Nanobody replacements against a PH domain-containing protein

The surface covered by this nanobody was mostly helical, formed by a stretch near the target's N terminus, another near its C terminus, and the adjoining loops. The target was a PH domain-containing protein from a Chloroflexota bacterium, and the sequence used may represent just one domain of it. Nothing was measured at the bench: all structures and effects on binding were computed.

Target sequence: MNTPADHIAWVRTLIALSPVVAGHRIIRETVEETVAIYRYRVTLLDSSLLEMSERVAQRGTGVVVTKYSFHWQDSSGNLIARWDTAPHHLSLPTFPHHIHDGGEANIQPHAQVSIADVLVEIARRLQERR

Starting nanobody (VHH): QVQLVESGGGLVQPGGSLRLSCAASGFTFSYYFMAWFRQAPGKEREGVSWLSPSGVISTYVDSVKDRFTISRHNANNTVYLQMNMLKPEDTAIYYCAANLLLPLGLAPKYVQYWGQGTQVTVSS

This is the structural model for those sequences.
Amino acid sequence: MNTPADHIAWVRTLIALSPVVAGHRIIRETVEETVAIYRYRVTLLDSSLLEMSERVAQRGTGVVVTKYSFHWQDSSGNLIARWDTAPHHLSLPTFPHHIHDGGEANIQPHAQVSIADVLVEIARRLQERR
Amino acid sequence: QVQLVESGGGLVQPGGSLRLSCAASGFTFSYYFMAWFRQAPGKEREGVSWLSPSGVISTYVDSVKDRFTISRHNANNTVYLQMNMLKPEDTAIYYCAANLLLPLGLAPKYVQYWGQGTQVTVSS
Repeated sequence: MNTPADHIAWVRTLIALSPVVAGHRIIRETVEETVAIYRYRVTLLDSSLLEMSERVAQRGTGVVVTKYSFHWQDSSGNLIARWDTAPHHLSLPTFPHHIHDGGEANIQPHAQVSIADVLVEIARRLQERR
Repeated sequence: QVQLVESGGGLVQPGGSLRLSCAASGFTFSYYFMAWFRQAPGKEREGVSWLSPSGVISTYVDSVKDRFTISRHNANNTVYLQMNMLKPEDTAIYYCAANLLLPLGLAPKYVQYWGQGTQVTVSS
């Protein structure tokens, strides 16, 4: 059985081990038996920022992520990409999952992602800029 | 204890198909990147494909792109490799692998857990 606390431990482990992460700050973290919420601000090696948030809930023997936002911005504060579940884009075939790529208005369908997917994608994009 | 058990290997003619399965136990499967490696006789073990924990992001070595498909079913703790249009150069022992984090350039020495392998032979 996996719990909300196990999920938070997994997320923190991925941040600690990720080769593109320079550091992080905990903005908010609440861990209860059946629900957890976090917001972390992650600094990447290129000085860009990833603000991560999830709400997770116990469902049966595991957990489900009920909301997420992974907001990646450059050092000047400009949006690079955001993966989120905000319920404002009802016509997308992947609703509520979507990505804002390169700008707030460039909204595209996207499959549900976890922080592992986002970190892999960020690492790939950073390697392409070298 | 962690176990990765491959199945589905065998002898197949060129152009044929095989589906490999890997049953995993002893760890939280949905947290791990899963991968397939292969080792032909006299050659180094090489990465074939990997798949993120969610199953959303996958990568393939160029020689199998468009012929092989990696997938996973997290409820059953199983990862698959569908191999189509098989060629004699695909002959190898295929290994299932698991890693908590995907290191850049998925090198065998950084893999946390290995299966014992299943033989795939492509021959007329």

Numbering runs sequentially along each chain and follows no antibody scheme. In the starting model, the binder's CDR1 placed Y31 against target W10 and the backbone of H7, and F33 against target A116 and V120. In CDR2, S52 and S54 hydrogen bonded to target D117, while W50 rested on target V120, P53 on W10 and A116, V56 on A111, and I57 on D117. From CDR3, L101 touched target L17. Each mutant was built on the best design up to that point, called the parent, and compared with it.

1. In the F33Y plus S54F mutant, predicted recognition of the target was far poorer. In the parent, F33 had sat on target A116 and V120, and S54 had hydrogen bonded to target D117. The mutant could not be placed reliably, so there were no new contacts to inspect. A hydroxyl added beside a nonpolar patch could have been costly, as could a bulky ring in place of a donor to a carboxylate, but the two effects could not be separated. The starting design remained the parent.

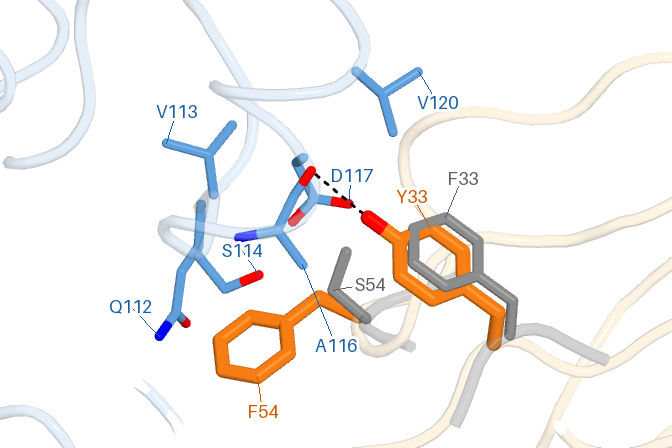
Binder replacements F33Y and S54F near target S114, A116, D117 and V120, with old side chains in gray, new ones in orange and target residues in blue. The close-ups each come from a single predicted structure, whose polar contacts are dashed; a bond that most other predictions lack is treated as absent in the text.

2. Should L101W be made, the model predicted, recognition would improve. The leucine in CDR3 had reached only target L17. Tryptophan kept that contact and spread onto S18, P19, L119 and V120, and binder L104 also settled against target A123. The broad indole ring probably helped by covering a largely nonpolar area between the target's two helical stretches that leucine was too small to span. L101W was carried forward.

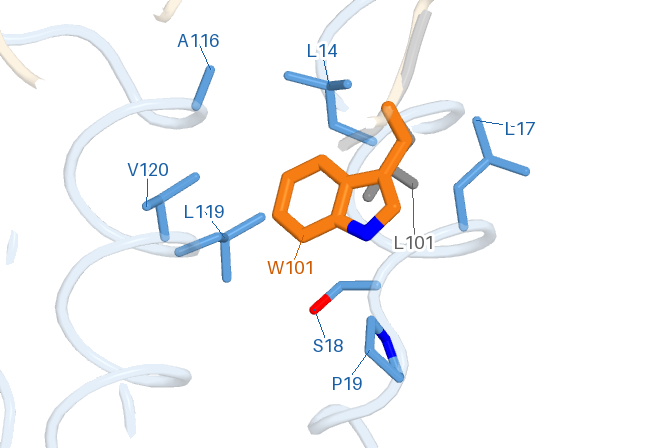
Binder L101W among target L14, L17, S18, P19, A116, L119 and V120.

3. As for Y31M with I57N, this mutant was predicted to bind far more loosely than the parent. M31 kept both the packing on target W10 and the hydrogen bond from its own backbone to that residue, and it added contact with D6. N57 still touched target V120 and hydrogen bonded to D117, where isoleucine had simply leaned on it. The contacts alone did not explain so large a drop. Losing an aromatic ring, losing nonpolar bulk or both may have mattered, and neither replacement was kept.

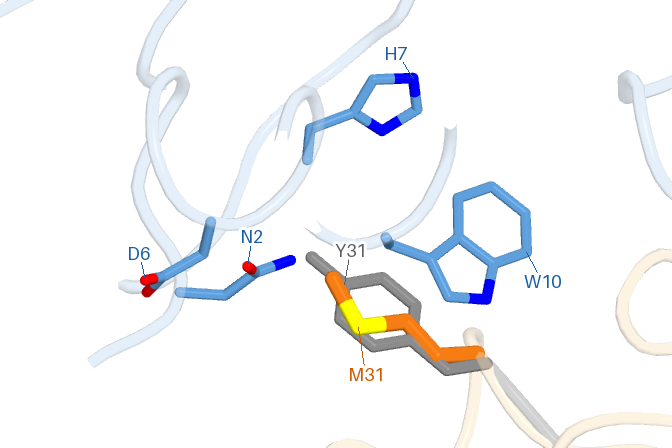
Binder Y31M beside target N2, D6, H7 and W10.

4. Swapping in Y31Q gave a weaker binder in the model. Like tyrosine, glutamine lay against target W10 and made the backbone hydrogen bond to it. It also gained a hydrogen bond to target N2, while binder L104 came away from target A123. A flexible amide was probably a poor substitute for a flat ring against tryptophan, and the added polar contact evidently did not make up the difference. The parent kept Y31.

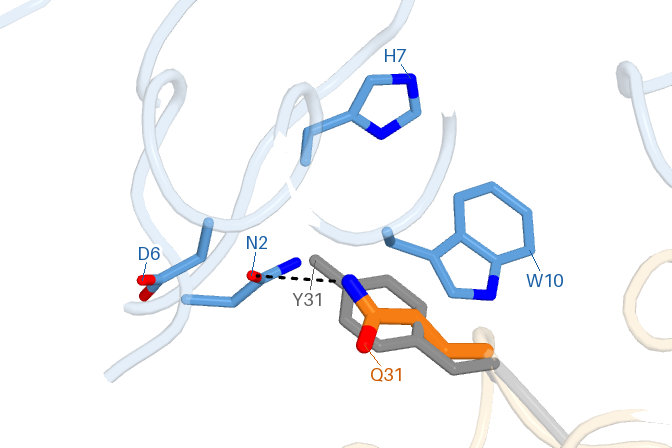
Binder Y31Q with target N2, D6, H7 and W10.

5. The P103V mutant's computed affinity appeared lower than the parent's. Proline had rested on target V120, whereas valine found no lasting contact. The effect spread along CDR3, with W101 losing target V120 and L104 losing target A123. Since proline restricts the backbone, a reasonable inference was that it had held the loop in a shape that presented its neighbours to the target. The replacement was dropped.

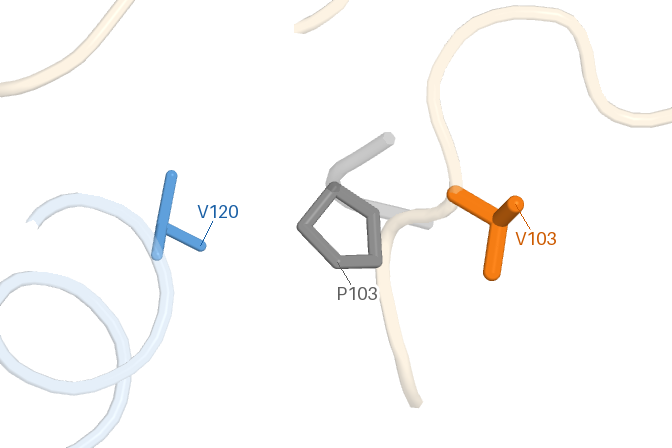
Binder P103V next to target V120.

6. With S54G, predicted binding weakened. Serine's hydrogen bond to target D117 disappeared, and glycine only grazed S114 and D117. Binder V56 picked up contact with D117, while L104 lost target A123. The likeliest cause was removal of a hydroxyl that suited the carboxylate, although glycine may also have made CDR2 more flexible. The parent was unchanged.

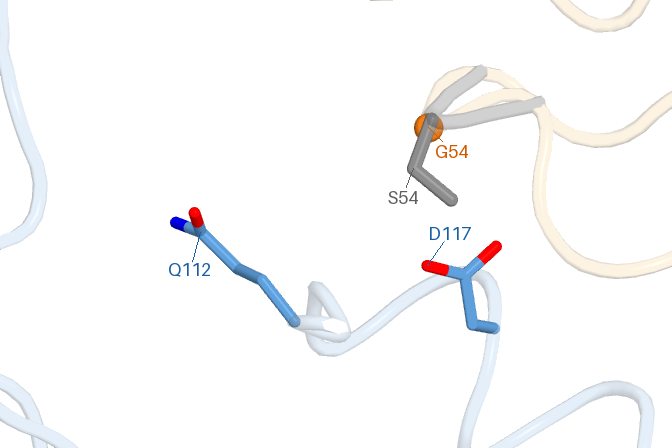
Binder S54G near target Q112 and D117.

7. In the Y31F mutant, modelled recognition was intact, about level with the parent's. Phenylalanine preserved the packing and backbone hydrogen bond with target W10 and also touched N2 and D6. Elsewhere, binder W101 slipped off target S18. Set beside Y31Q, this suggested that the aromatic ring was the useful part of residue 31 and that its hydroxyl was dispensable in this parent. With no clear gain, Y31F was not adopted.

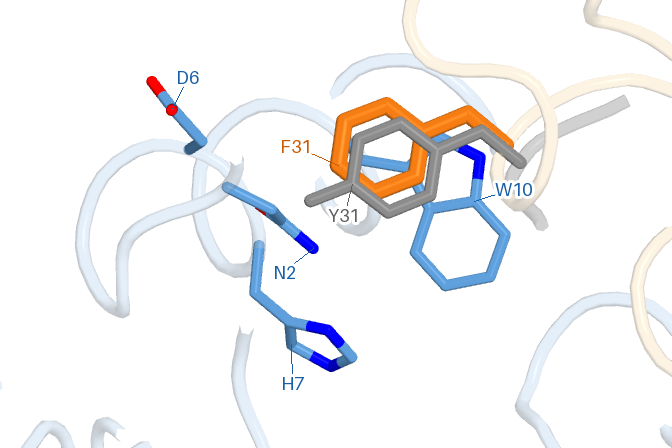
Binder Y31F alongside target N2, D6, H7 and W10.

8. Should W101T and P103A be made together, recognition was expected to deteriorate. T101 touched only target L17, giving up tryptophan's reach to S18, P19, L119 and V120. A103 lay against target P19, where proline had met V120, and binder L104 lost target A123. The result fitted the earlier evidence for both a large ring at 101 and proline at 103, without showing how much each contributed. Both replacements were discarded.

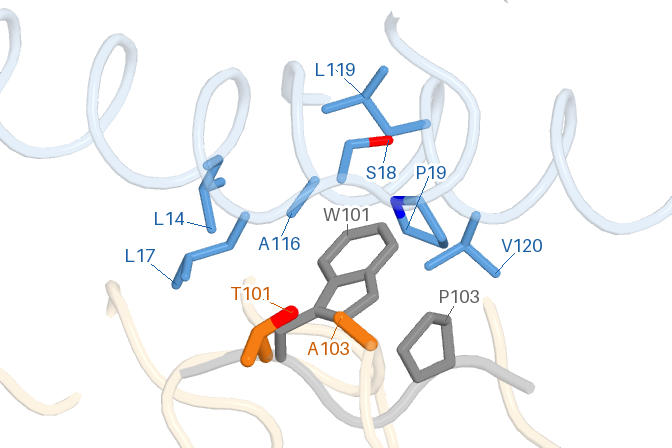
Binder W101T and P103A with target residues including L17, S18, P19, L119 and V120.

9. As for L100W, the prediction was much looser binding. This CDR3 leucine had only brushed target W10, T13, L14 and L17, and with tryptophan the model found no trustworthy arrangement of the complex. Light contact need not mean spare room. The leucine may have sat in a space too tight for an indole, though there were no reliable new contacts to confirm that. L100 stayed.

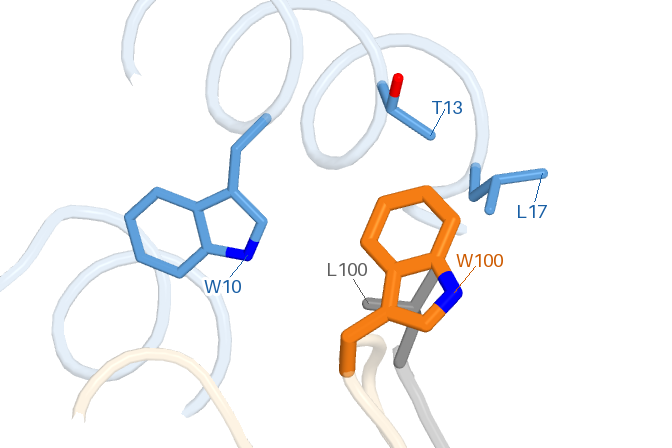
Binder L100W facing target W10, T13 and L17.

10. Swapping in Y31R and L104Y left a far weaker predicted binder. Arginine retained tyrosine's contacts with target W10, hydrogen bonded to N2 and lay against D6. Y104 made no consistent contact, whereas leucine had touched target A123. Another nonaromatic residue at 31 was a plausible liability, even with an acidic residue nearby, but the larger side chain at 104 could also have disturbed CDR3. Neither was carried forward.

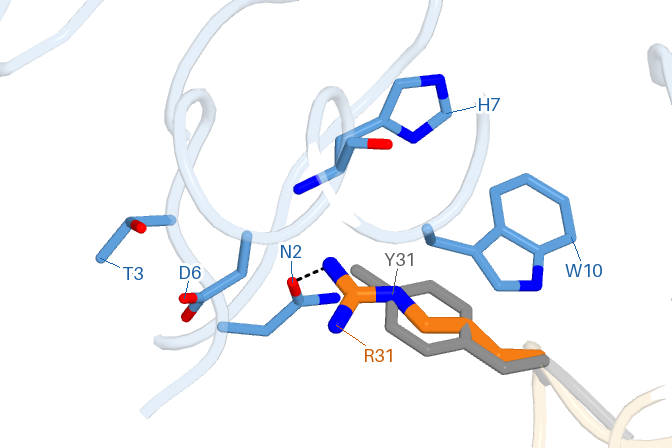
Binder Y31R near target N2, T3, D6, H7 and W10.

11. For Y31I with S52A, computed affinity appeared far lower than the parent's. Y31 had lain on target W10 and S52 had hydrogen bonded to target D117, but the mutant gave no dependable binding geometry for comparison. The pair removed an aromatic ring from one part of the interface and a hydroxyl from another, and either loss or both could have been responsible. The parent stood.

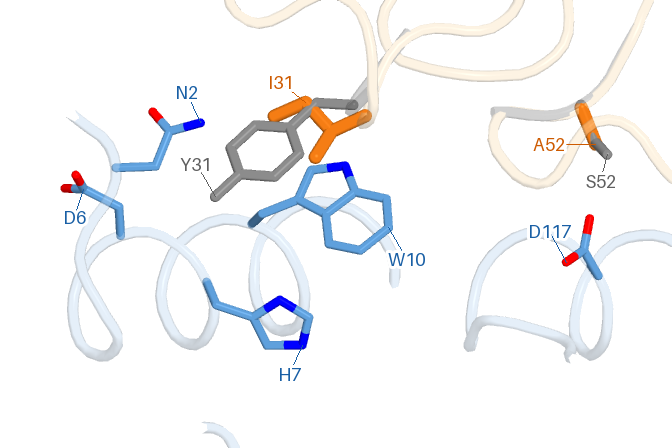
Binder Y31I and S52A, with the mutant laid onto the parent's pose, beside target N2, D6, H7, W10 and D117.

12. With S52T, predicted binding improved. Threonine kept serine's hydrogen bond to target D117 and added packing against the same residue. Its extra methyl group probably filled a little space, and its branching may have steadied the hydroxyl. Binder L104 lost target A123 here too, which suggested that this contact was not essential. S52T joined L101W in the parent.

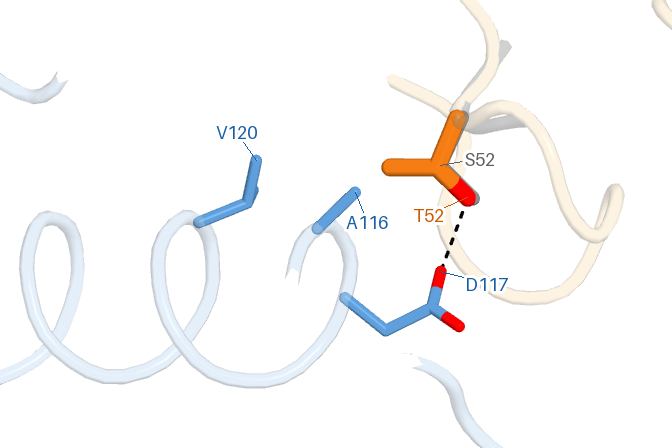
Binder S52T beside target A116, D117 and V120.

13. In the S58T mutant, predicted recognition was essentially unchanged. Neither serine nor threonine at this CDR2 position made a persistent contact with the target. The same chemical change that had helped at 52 presumably had nothing to press against here, and it was not kept.

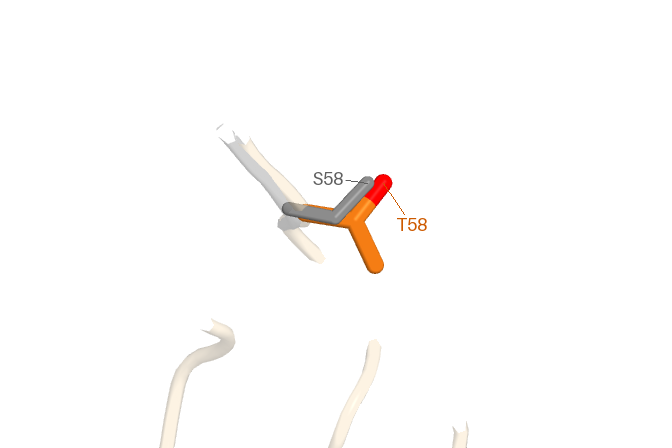
Binder S58T, with no target residue close enough to be drawn.

14. Should Y31F and F33Y be combined, the model indicated, recognition would deteriorate. In this parent, Y31 hydrogen bonded to target N2 and the backbone of H7. F31 lost those bonds, though it held on to W10 and touched N2 and D6. Y33 kept phenylalanine's packing on target A116 and V120 and added a hydrogen bond to the A116 backbone. Meanwhile, binder W101 lost target L119 and V120, and binder L102 moved onto V120. The new hydroxyl at 33 may have displaced the tryptophan, but Y31F had been neutral only in an earlier parent, so F33Y could not take all the blame. The pair was rejected.

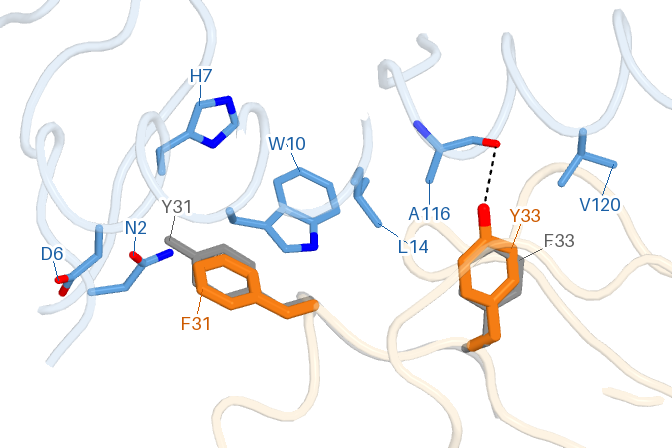
Binder Y31F and F33Y with target N2, D6, H7, W10, L14, A116 and V120.

15. As for S54T with V56L, the mutant was predicted to bind more tightly than the parent. T54 preserved serine's hydrogen bond to target D117 and added packing on it. Residue 56, which as valine had touched target A111, now lay against D117 as leucine. Together they seemed to fit CDR2 more closely around the aspartate without sacrificing a donor, although neither was tested alone. Both were carried forward.

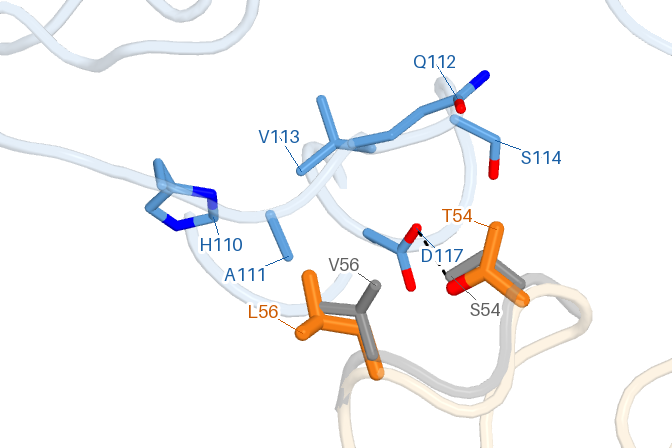
Binder S54T and V56L near target H110, A111, Q112, V113, S114 and D117.

The best design overall carried S52T, S54T, V56L and L101W. It was predicted to bind far better than the starting nanobody, and its interface was modelled with confidence.

Final sequence: QVQLVESGGGLVQPGGSLRLSCAASGFTFSYYFMAWFRQAPGKEREGVSWLTPTGLISTYVDSVKDRFTISRHNANNTVYLQMNMLKPEDTAIYYCAANLWLPLGLAPKYVQYWGQGTQVTVSS

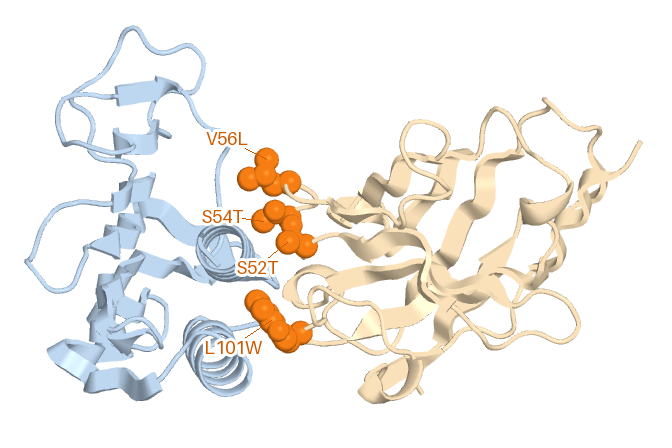
The whole final complex, with the target in pale blue, the binder in pale orange and the side chains that differ from the start as orange spheres.

For a binder to this surface, the predictions favored aromatic side chains on the nonpolar patches and small hydroxyl groups at the aspartate. Target W10 was best served by a ring at binder position 31, either tyrosine or, in the one parent where it was tested alone, phenylalanine. The patch spanning target L17, P19, L119 and V120 favored tryptophan at 101, apparently supported by proline at 103. Around target D117, the preferred arrangement was threonine at 52 and 54, each hydrogen bonding and packing, with L56 and I57 alongside. Binder F33, W50 and P53 completed the cover over target A116 and V120, although W50 and P53 were never varied.

The predictions argued against a nonaromatic residue at 31, loss of the hydroxyl at 54, tryptophan at 100 and removal of the proline at 103. F33Y, S52A, I57N, W101T and L104Y appeared only in losing pairs, so the case against each was less certain. New hydrogen bonds did not rescue mutants that gave up an aromatic ring or nonpolar packing. The favored designs kept the existing hydrogen bonds to target D117 and added packing where there seemed to be room for it.